# A nanobody against an Azoarcus anti-anti-sigma factor

A phenylalanine on one helix of the target, an anti-anti-sigma factor from Azoarcus, sits among side chains from the starting nanobody's CDR1, CDR3 and framework. Every structure and binding effect here is computed, not measured.

Target: MSHPADTDQPDAEDRLRVALTGDVDIYAAETLKAQLLDQLLRTRVLELDLAEVSLIDTAGMQILVLLKRTAEREGRELRLSQHSATAAEAIQFLGLGPFFGDPLPIQPQWT

Starting nanobody: QVQLQESGGGLVQAGGSLRLSCAASGNTFGIDVMGWYRQAPGKEREFVAAINRGGTTFYADSVKGRFTISRDNAKNTVYLQMNSLKPEDTAVYYCASFPRLYWGQGTQVTVSS

Predicted structure:
Amino acid sequence: MSHPADTDQPDAEDRLRVALTGDVDIYAAETLKAQLLDQLLRTRVLELDLAEVSLIDTAGMQILVLLKRTAEREGRELRLSQHSATAAEAIQFLGLGPFFGDPLPIQPQWT
Amino acid sequence: QVQLQESGGGLVQAGGSLRLSCAASGNTFGIDVMGWYRQAPGKEREFVAAINRGGTTFYADSVKGRFTISRDNAKNTVYLQMNSLKPEDTAVYYCASFPRLYWGQGTQVTVSS
């Protein structure tokens, strides 16, 4: 299964934007992990566009956690943006909003 | 279609322990994660802990080291062992599932000083 990421042209060595698409899950996990770690280490800022994420499970979420921790350890920056409703809900459900630090939609369905 | 039933709440003195249970009934196909949220009076509902079918756990920083989540997949039941309870842990605790978001009715935990 091909990984759901689609790489944009890098913005000069300082920033790279990558779109994640489709299912970010256990079946895509090893390929996606390898690709995204490589991309993270090639830039100072990696932005992951989550608009086209249709599903993310805990394996996918743990890849994002690994990327964030690796970015901090290596003096780089991970940014998540354009969250699909599914991606935002998964981050909120697992209590990871403060960990990632990126803006999320407020979801009143939980109150 | 899926019902989540919490139990185990109650009144306990600071420093004490409680164990919450959440049993899922009905067709749980497609549910991977079960977890706990809590809501104290006048505050928003906040994440406490979650666990997936494979046993991977997630905790809020405020409860790490004091609370332990576990699950029995054969019984479709999740447990929250709460140790070293503090008055600020006082809240209604809700069980929830993901994906396919279902909520239980809540169980009250009150920690007195």

That phenylalanine is the target's F93. Numbering runs sequentially along each chain, with no antibody scheme. All mutations are in the binder, and each candidate is compared with the working design, the best so far.

## The helix around F93

Do G35S and F98I favour or disfavour binding? G35 in CDR1 grazes the target's F93, while F98 in CDR3 rests against its E89, A90 and F93.

Prediction: They strongly disfavour it. No reliable complex forms in the model. Branched isoleucine may cover the helix less well than a flat ring, though serine could also be responsible.

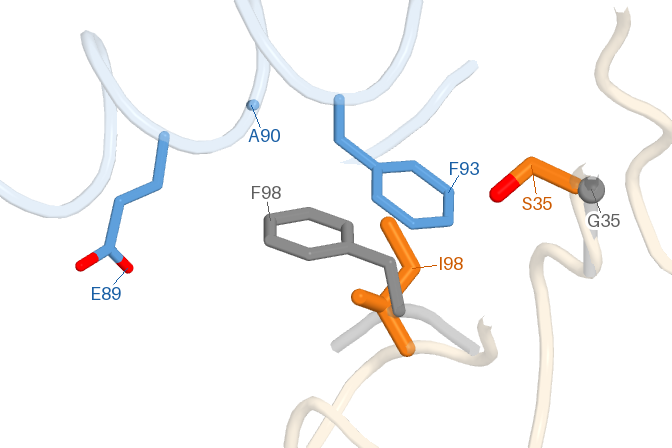
F98I and G35S overlaid on the earlier pose near target E89, A90 and F93, with old side chains gray, new ones orange and target residues blue. The close-ups each come from a single predicted structure, whose polar contacts are dashed; the text counts only contacts that most of the models share.

How would V33I, A50S, F58W and F98I change the interaction? V33 and F98 share the target's F93. In CDR2, A50 brushes the target's L94 and F58 meets its T58, Q62 and L94.

Prediction: They would weaken it greatly. The binding position is uncertain. F98I is again a suspect, and tryptophan may be too bulky at 58.

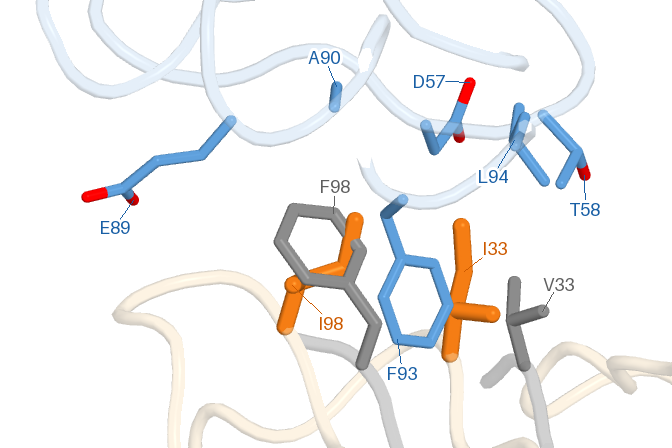
F98I and V33I near target D57, T58, E89, A90, F93 and L94.

Would D32R and L101K hurt the binder's grip? D32 in CDR1 hardly reaches the target's T58, and L101 in CDR3 leans on its F93.

Prediction: No, they would improve it greatly. R32 forms a salt bridge with the target's D23 and touches its L55. K101 pairs with the target's E89 and hydrogen-bonds to its Q109, while CDR2 gains hydrogen bonds to its D57 and T58. Positive charges probably suit these acidic spots. Both mutations enter the working design.

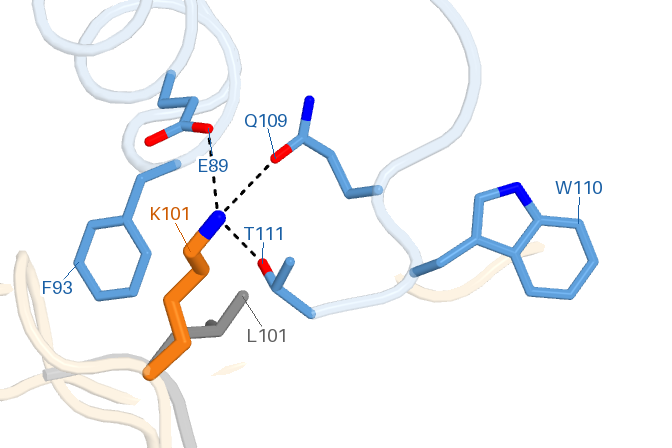
L101K near target E89, F93, Q109, W110 and T111.

## CDR2 and the neighbouring loops

Do T56K and F98M favour or disfavour binding? T56 in CDR2 lies against the target's T58 and A59, with a backbone hydrogen bond to the former. F98 now spans the target's L55, E89, A90 and F93.

Prediction: They strongly disfavour it. K56 keeps those contacts and adds the target's Q62, but M98 loses its L55 and E89. A flexible chain may bridge loop and helix less well than a ring.

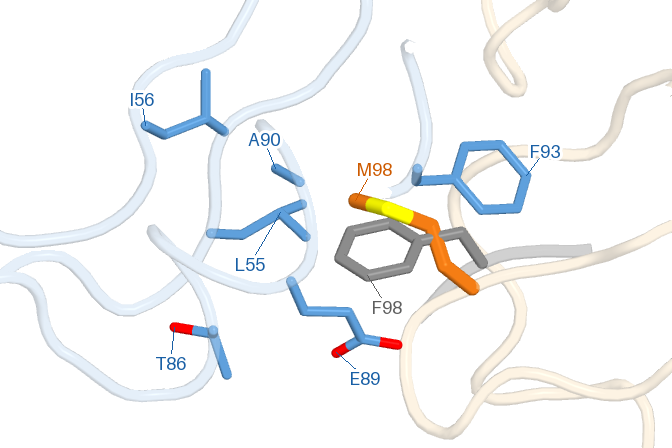
F98M near target L55, I56, T86, E89, A90 and F93.

How would V33I, G35S, I51N and F98Y change the interaction? V33 touches the target's D57 and F93. G35 and I51 only skim its F93 and T58 respectively, and F98 reaches from its L55 to F93.

Prediction: They would weaken it greatly. The model finds no dependable pose. Added polar groups may be hard to bury, but no single cause can be separated.

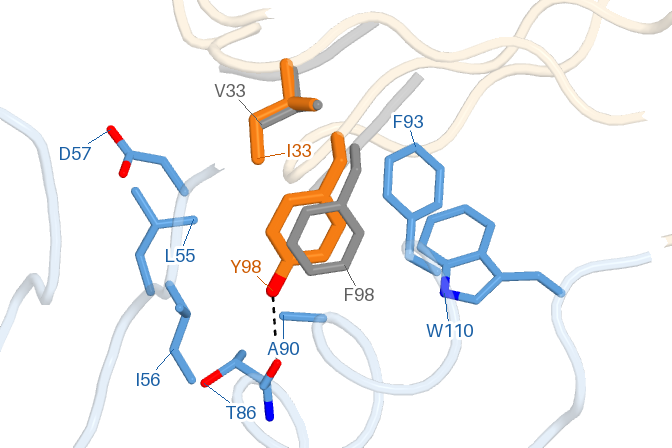
F98Y and V33I near target L55, I56, D57, T86, A90, F93 and W110.

Would V33M and F58L hurt the grip? V33 sits against the target's D57 and F93, and F58 covers its T58, M61, Q62, V65, L94 and L96.

Prediction: No, they would improve it greatly. M33 keeps valine's partners and extends to the target's T58 and L94. L58 gives up the target's V65 and L96, while F98 gains its T86. A longer chain beside a smaller one may seat the binder more snugly. Both mutations are kept.

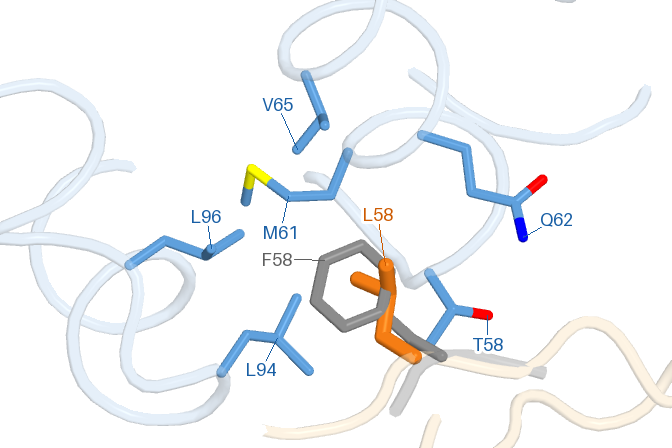
F58L near target T58, M61, Q62, V65, L94 and L96.

Do R32S, T57L, L58Y and F98Y favour or disfavour binding? R32 now pairs with the target's D23 and D25. T57's backbone bonds to the target's Q62, L58 meets its T58, M61, Q62 and L94, and F98 lies along its F93 helix.

Prediction: They strongly disfavour it. No convincing arrangement emerges. Serine cannot make salt bridges, and the tyrosines may crowd their sites.

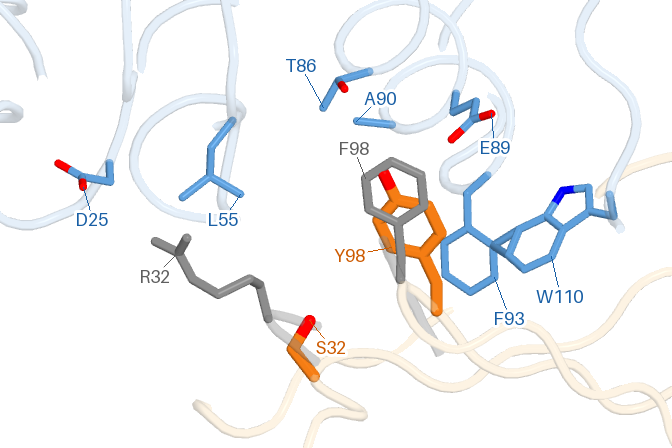
F98Y and R32S near target D25, L55, T86, E89, A90, F93 and W110.

How would G35I, A50T, T56I and F98M change the interaction? G35 and A50 lightly touch the target's F93, T56 meets its T58 and A59, and F98 stretches from its L55 to W110.

Prediction: They would weaken it greatly. Docking is unreliable. Branched side chains at 35 and 50 may lack room, although the other mutations could contribute.

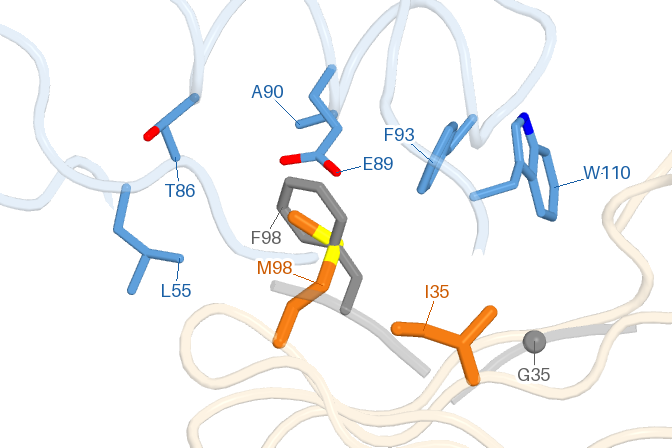
F98M and G35I near target L55, T86, E89, A90, F93 and W110.

## CDR3 and the flanks of the site

Would F29Y, A96I, R100P and K101W hurt the grip? F29 and R100 have no lasting target contact. A96 touches the target's F93, while K101 pairs with its E89 and rests on its W110.

Prediction: No, they would improve it. W101 trades the salt bridge for packing against the target's E89, Q92, F93 and W110, though F98 leaves W110. I96 stays on the target's F93, and Y29 and P100 remain out of steady contact. The broad ring plausibly helps, but its share is not isolated. All are carried forward.

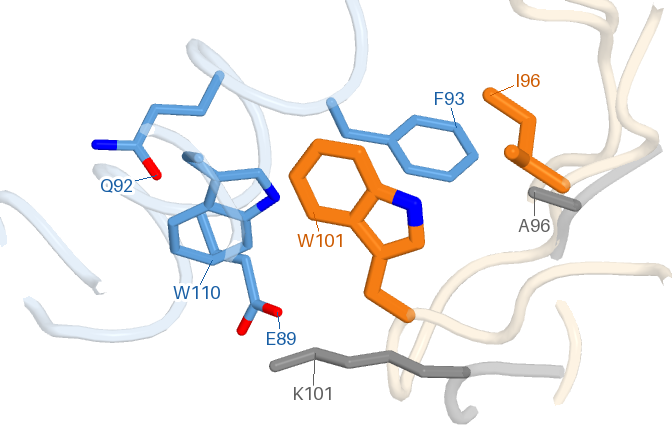
K101W and A96I near target E89, Q92, F93 and W110.

Do T56I and S97E favour or disfavour binding? T56 packs with the target's T58 and A59, and S97 in CDR3 grazes its F93.

Prediction: They strongly disfavour it. I56 keeps its backbone hydrogen bond and adds the target's Q62, while E97 still only grazes its F93. The contacts do not explain the drop, though a negative charge may be unwelcome by this nonpolar patch.

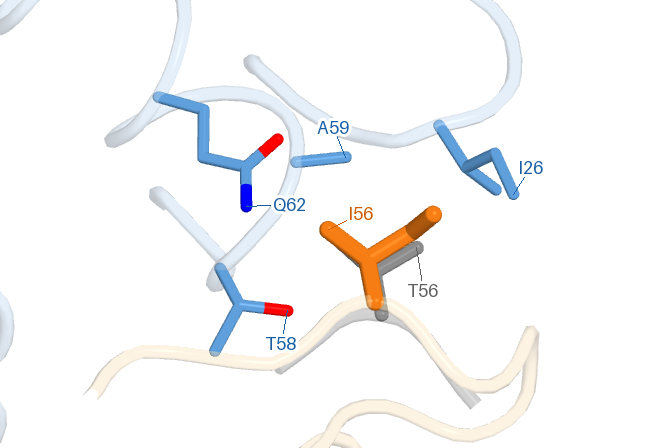
T56I near target I26, T58, A59 and Q62.

How would R32H and F98M change the interaction? R32 pairs with the target's D23 and D25, and F98 contacts its L55, T86, E89, A90 and F93.

Prediction: They would weaken it. Mostly neutral histidine keeps the target's L55 but loses the salt bridges, and M98 no longer reaches its L55 or T86. These losses probably outweigh a new backbone hydrogen bond from W101 to the target's E89.

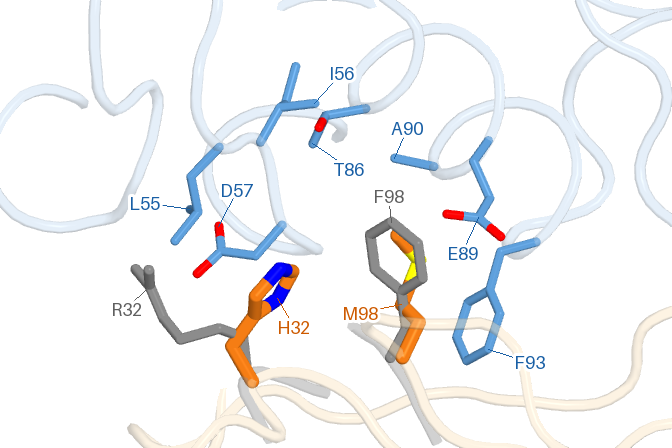
F98M and R32H near target L55, I56, D57, T86, E89, A90 and F93.

Would M33V and L58F hurt the grip? M33 touches the target's D57, T58, F93 and L94, and L58 its T58, M61, Q62 and L94.

Prediction: Yes, they would weaken binding greatly. Restoring the starting residues leaves no trustworthy pose. This supports methionine and leucine as a pair without showing which matters more.

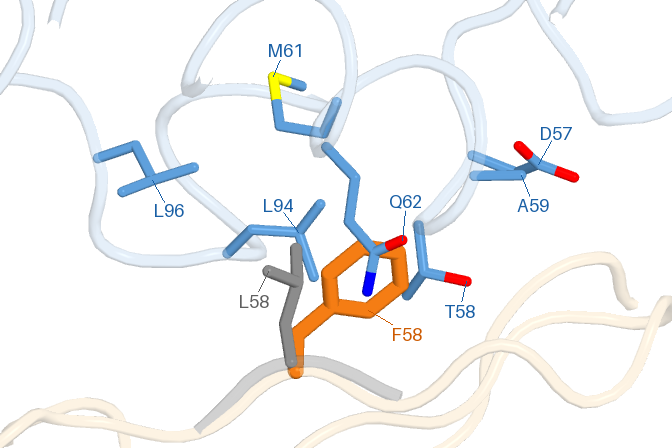
L58F overlaid on the earlier pose near target D57, T58, A59, M61, Q62, L94 and L96.

Do S97Y and W101A favour or disfavour binding? S97 brushes the target's F93, while W101 covers its E89, Q92, F93 and W110.

Prediction: They disfavour it. Y97 finds no steady partner, A101 scarcely reaches the target's W110, and F98 loses its T86. Alanine is probably too small for this patch.

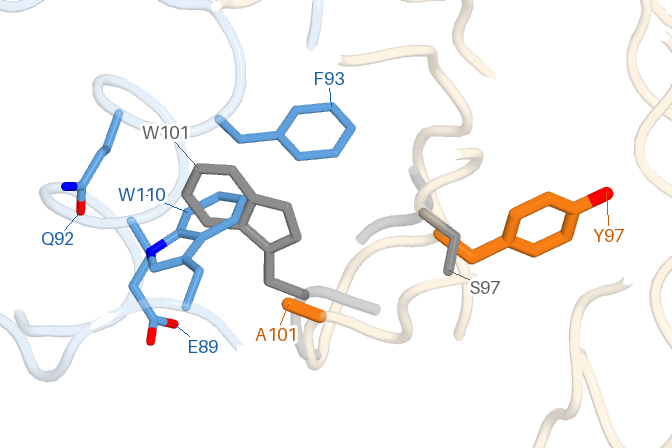
W101A and S97Y near target E89, Q92, F93 and W110.

How would I51M and W101N change the interaction? I51 in CDR2 skims the target's T58, and W101 lies across its E89, Q92, F93 and W110.

Prediction: They would weaken it. M51 is as marginal as isoleucine, while N101 retains just a faint touch on the target's F93. Lost ring packing is again the likely cause.

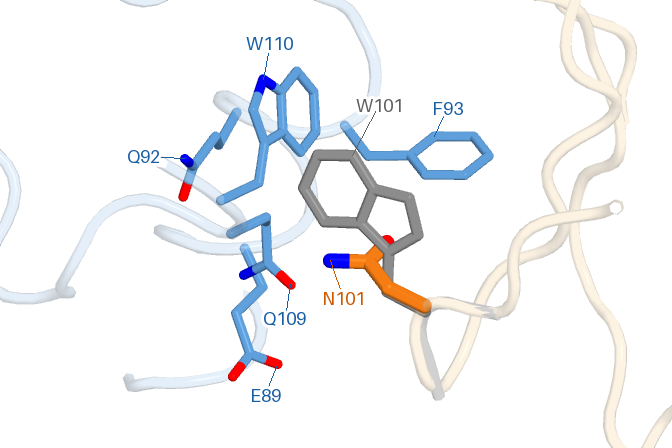
W101N near target E89, Q92, F93, Q109 and W110.

Would A50N and F98W hurt the grip? A50 lightly touches the target's T58 and L94, and F98 sits between its L55 and the F93 helix.

Prediction: Yes, they would weaken binding greatly. The modelled placement is uncertain. Both replacements are larger, and either may overfill its space.

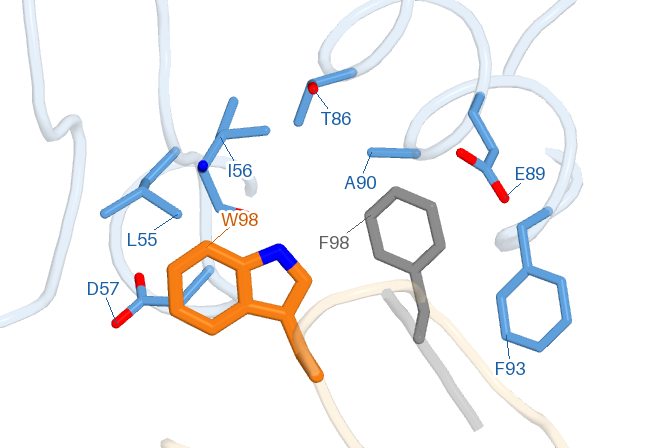
F98W near target L55, I56, D57, T86, E89, A90 and F93.

Do Y29F, R32N, T57A and I96A favour or disfavour binding? Y29 has no steady partner, R32 pairs with the target's D23 and D25, T57's backbone bonds to its Q62, and I96 touches its F93.

Prediction: They disfavour it. A57 and A96 preserve their contacts, and F29 has none. N32 keeps the target's L55 but loses the salt bridges, so, as with histidine, the missing charge is the likeliest reason.

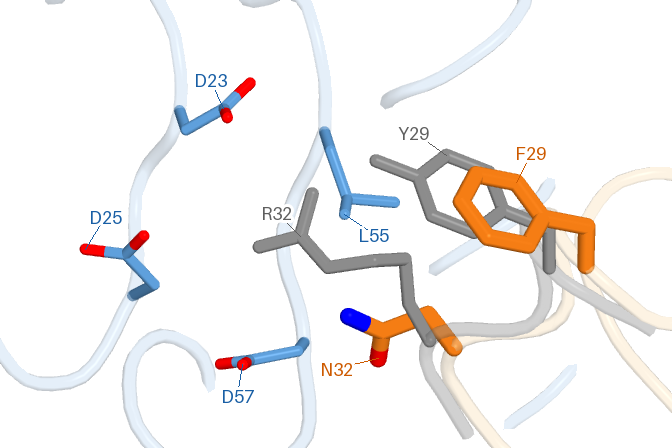
R32N and Y29F near target D23, D25, L55 and D57.

## The whole interface

The best design carries F29Y, D32R, V33M, F58L, A96I, R100P and L101W. It is predicted to bind far better than the start, with a confidently modelled interface.

Final nanobody: QVQLQESGGGLVQAGGSLRLSCAASGNTYGIRMMGWYRQAPGKEREFVAAINRGGTTLYADSVKGRFTISRDNAKNTVYLQMNSLKPEDTAVYYCISFPPWYWGQGTQVTVSS

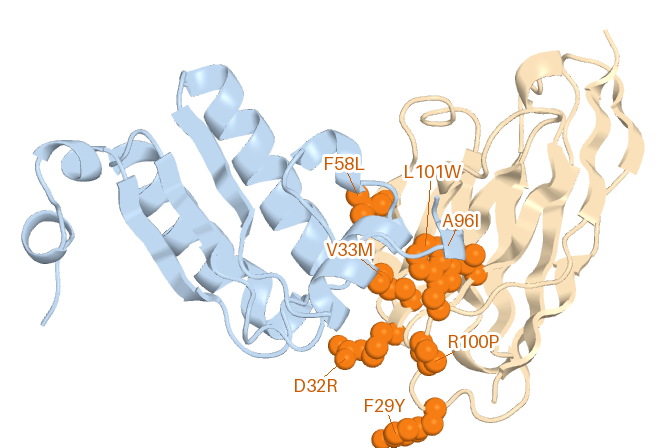
The final complex, with the target pale blue, the binder pale orange and side chains that differ from the start as orange spheres.

The predictions favour nonpolar side chains around the target's F93 and L94: the binder's M33, I96, F98 and W101, with the smaller L58 beside the target's M61 and Q62. They also favour arginine at 32, facing the target's D23 and D25. Hydrogen bonds complete the fit, from the binder's Y37 to the backbone of target Q92 and F93, and from CDR2 to target D57, T58 and Q62.

The predictions argue against losing the charge at binder position 32, putting alanine or asparagine at 101, enlarging G35 or A50, and replacing T56 or F98. Every candidate that does so is predicted to bind worse, though always with other mutations present, so the individual costs remain inferences.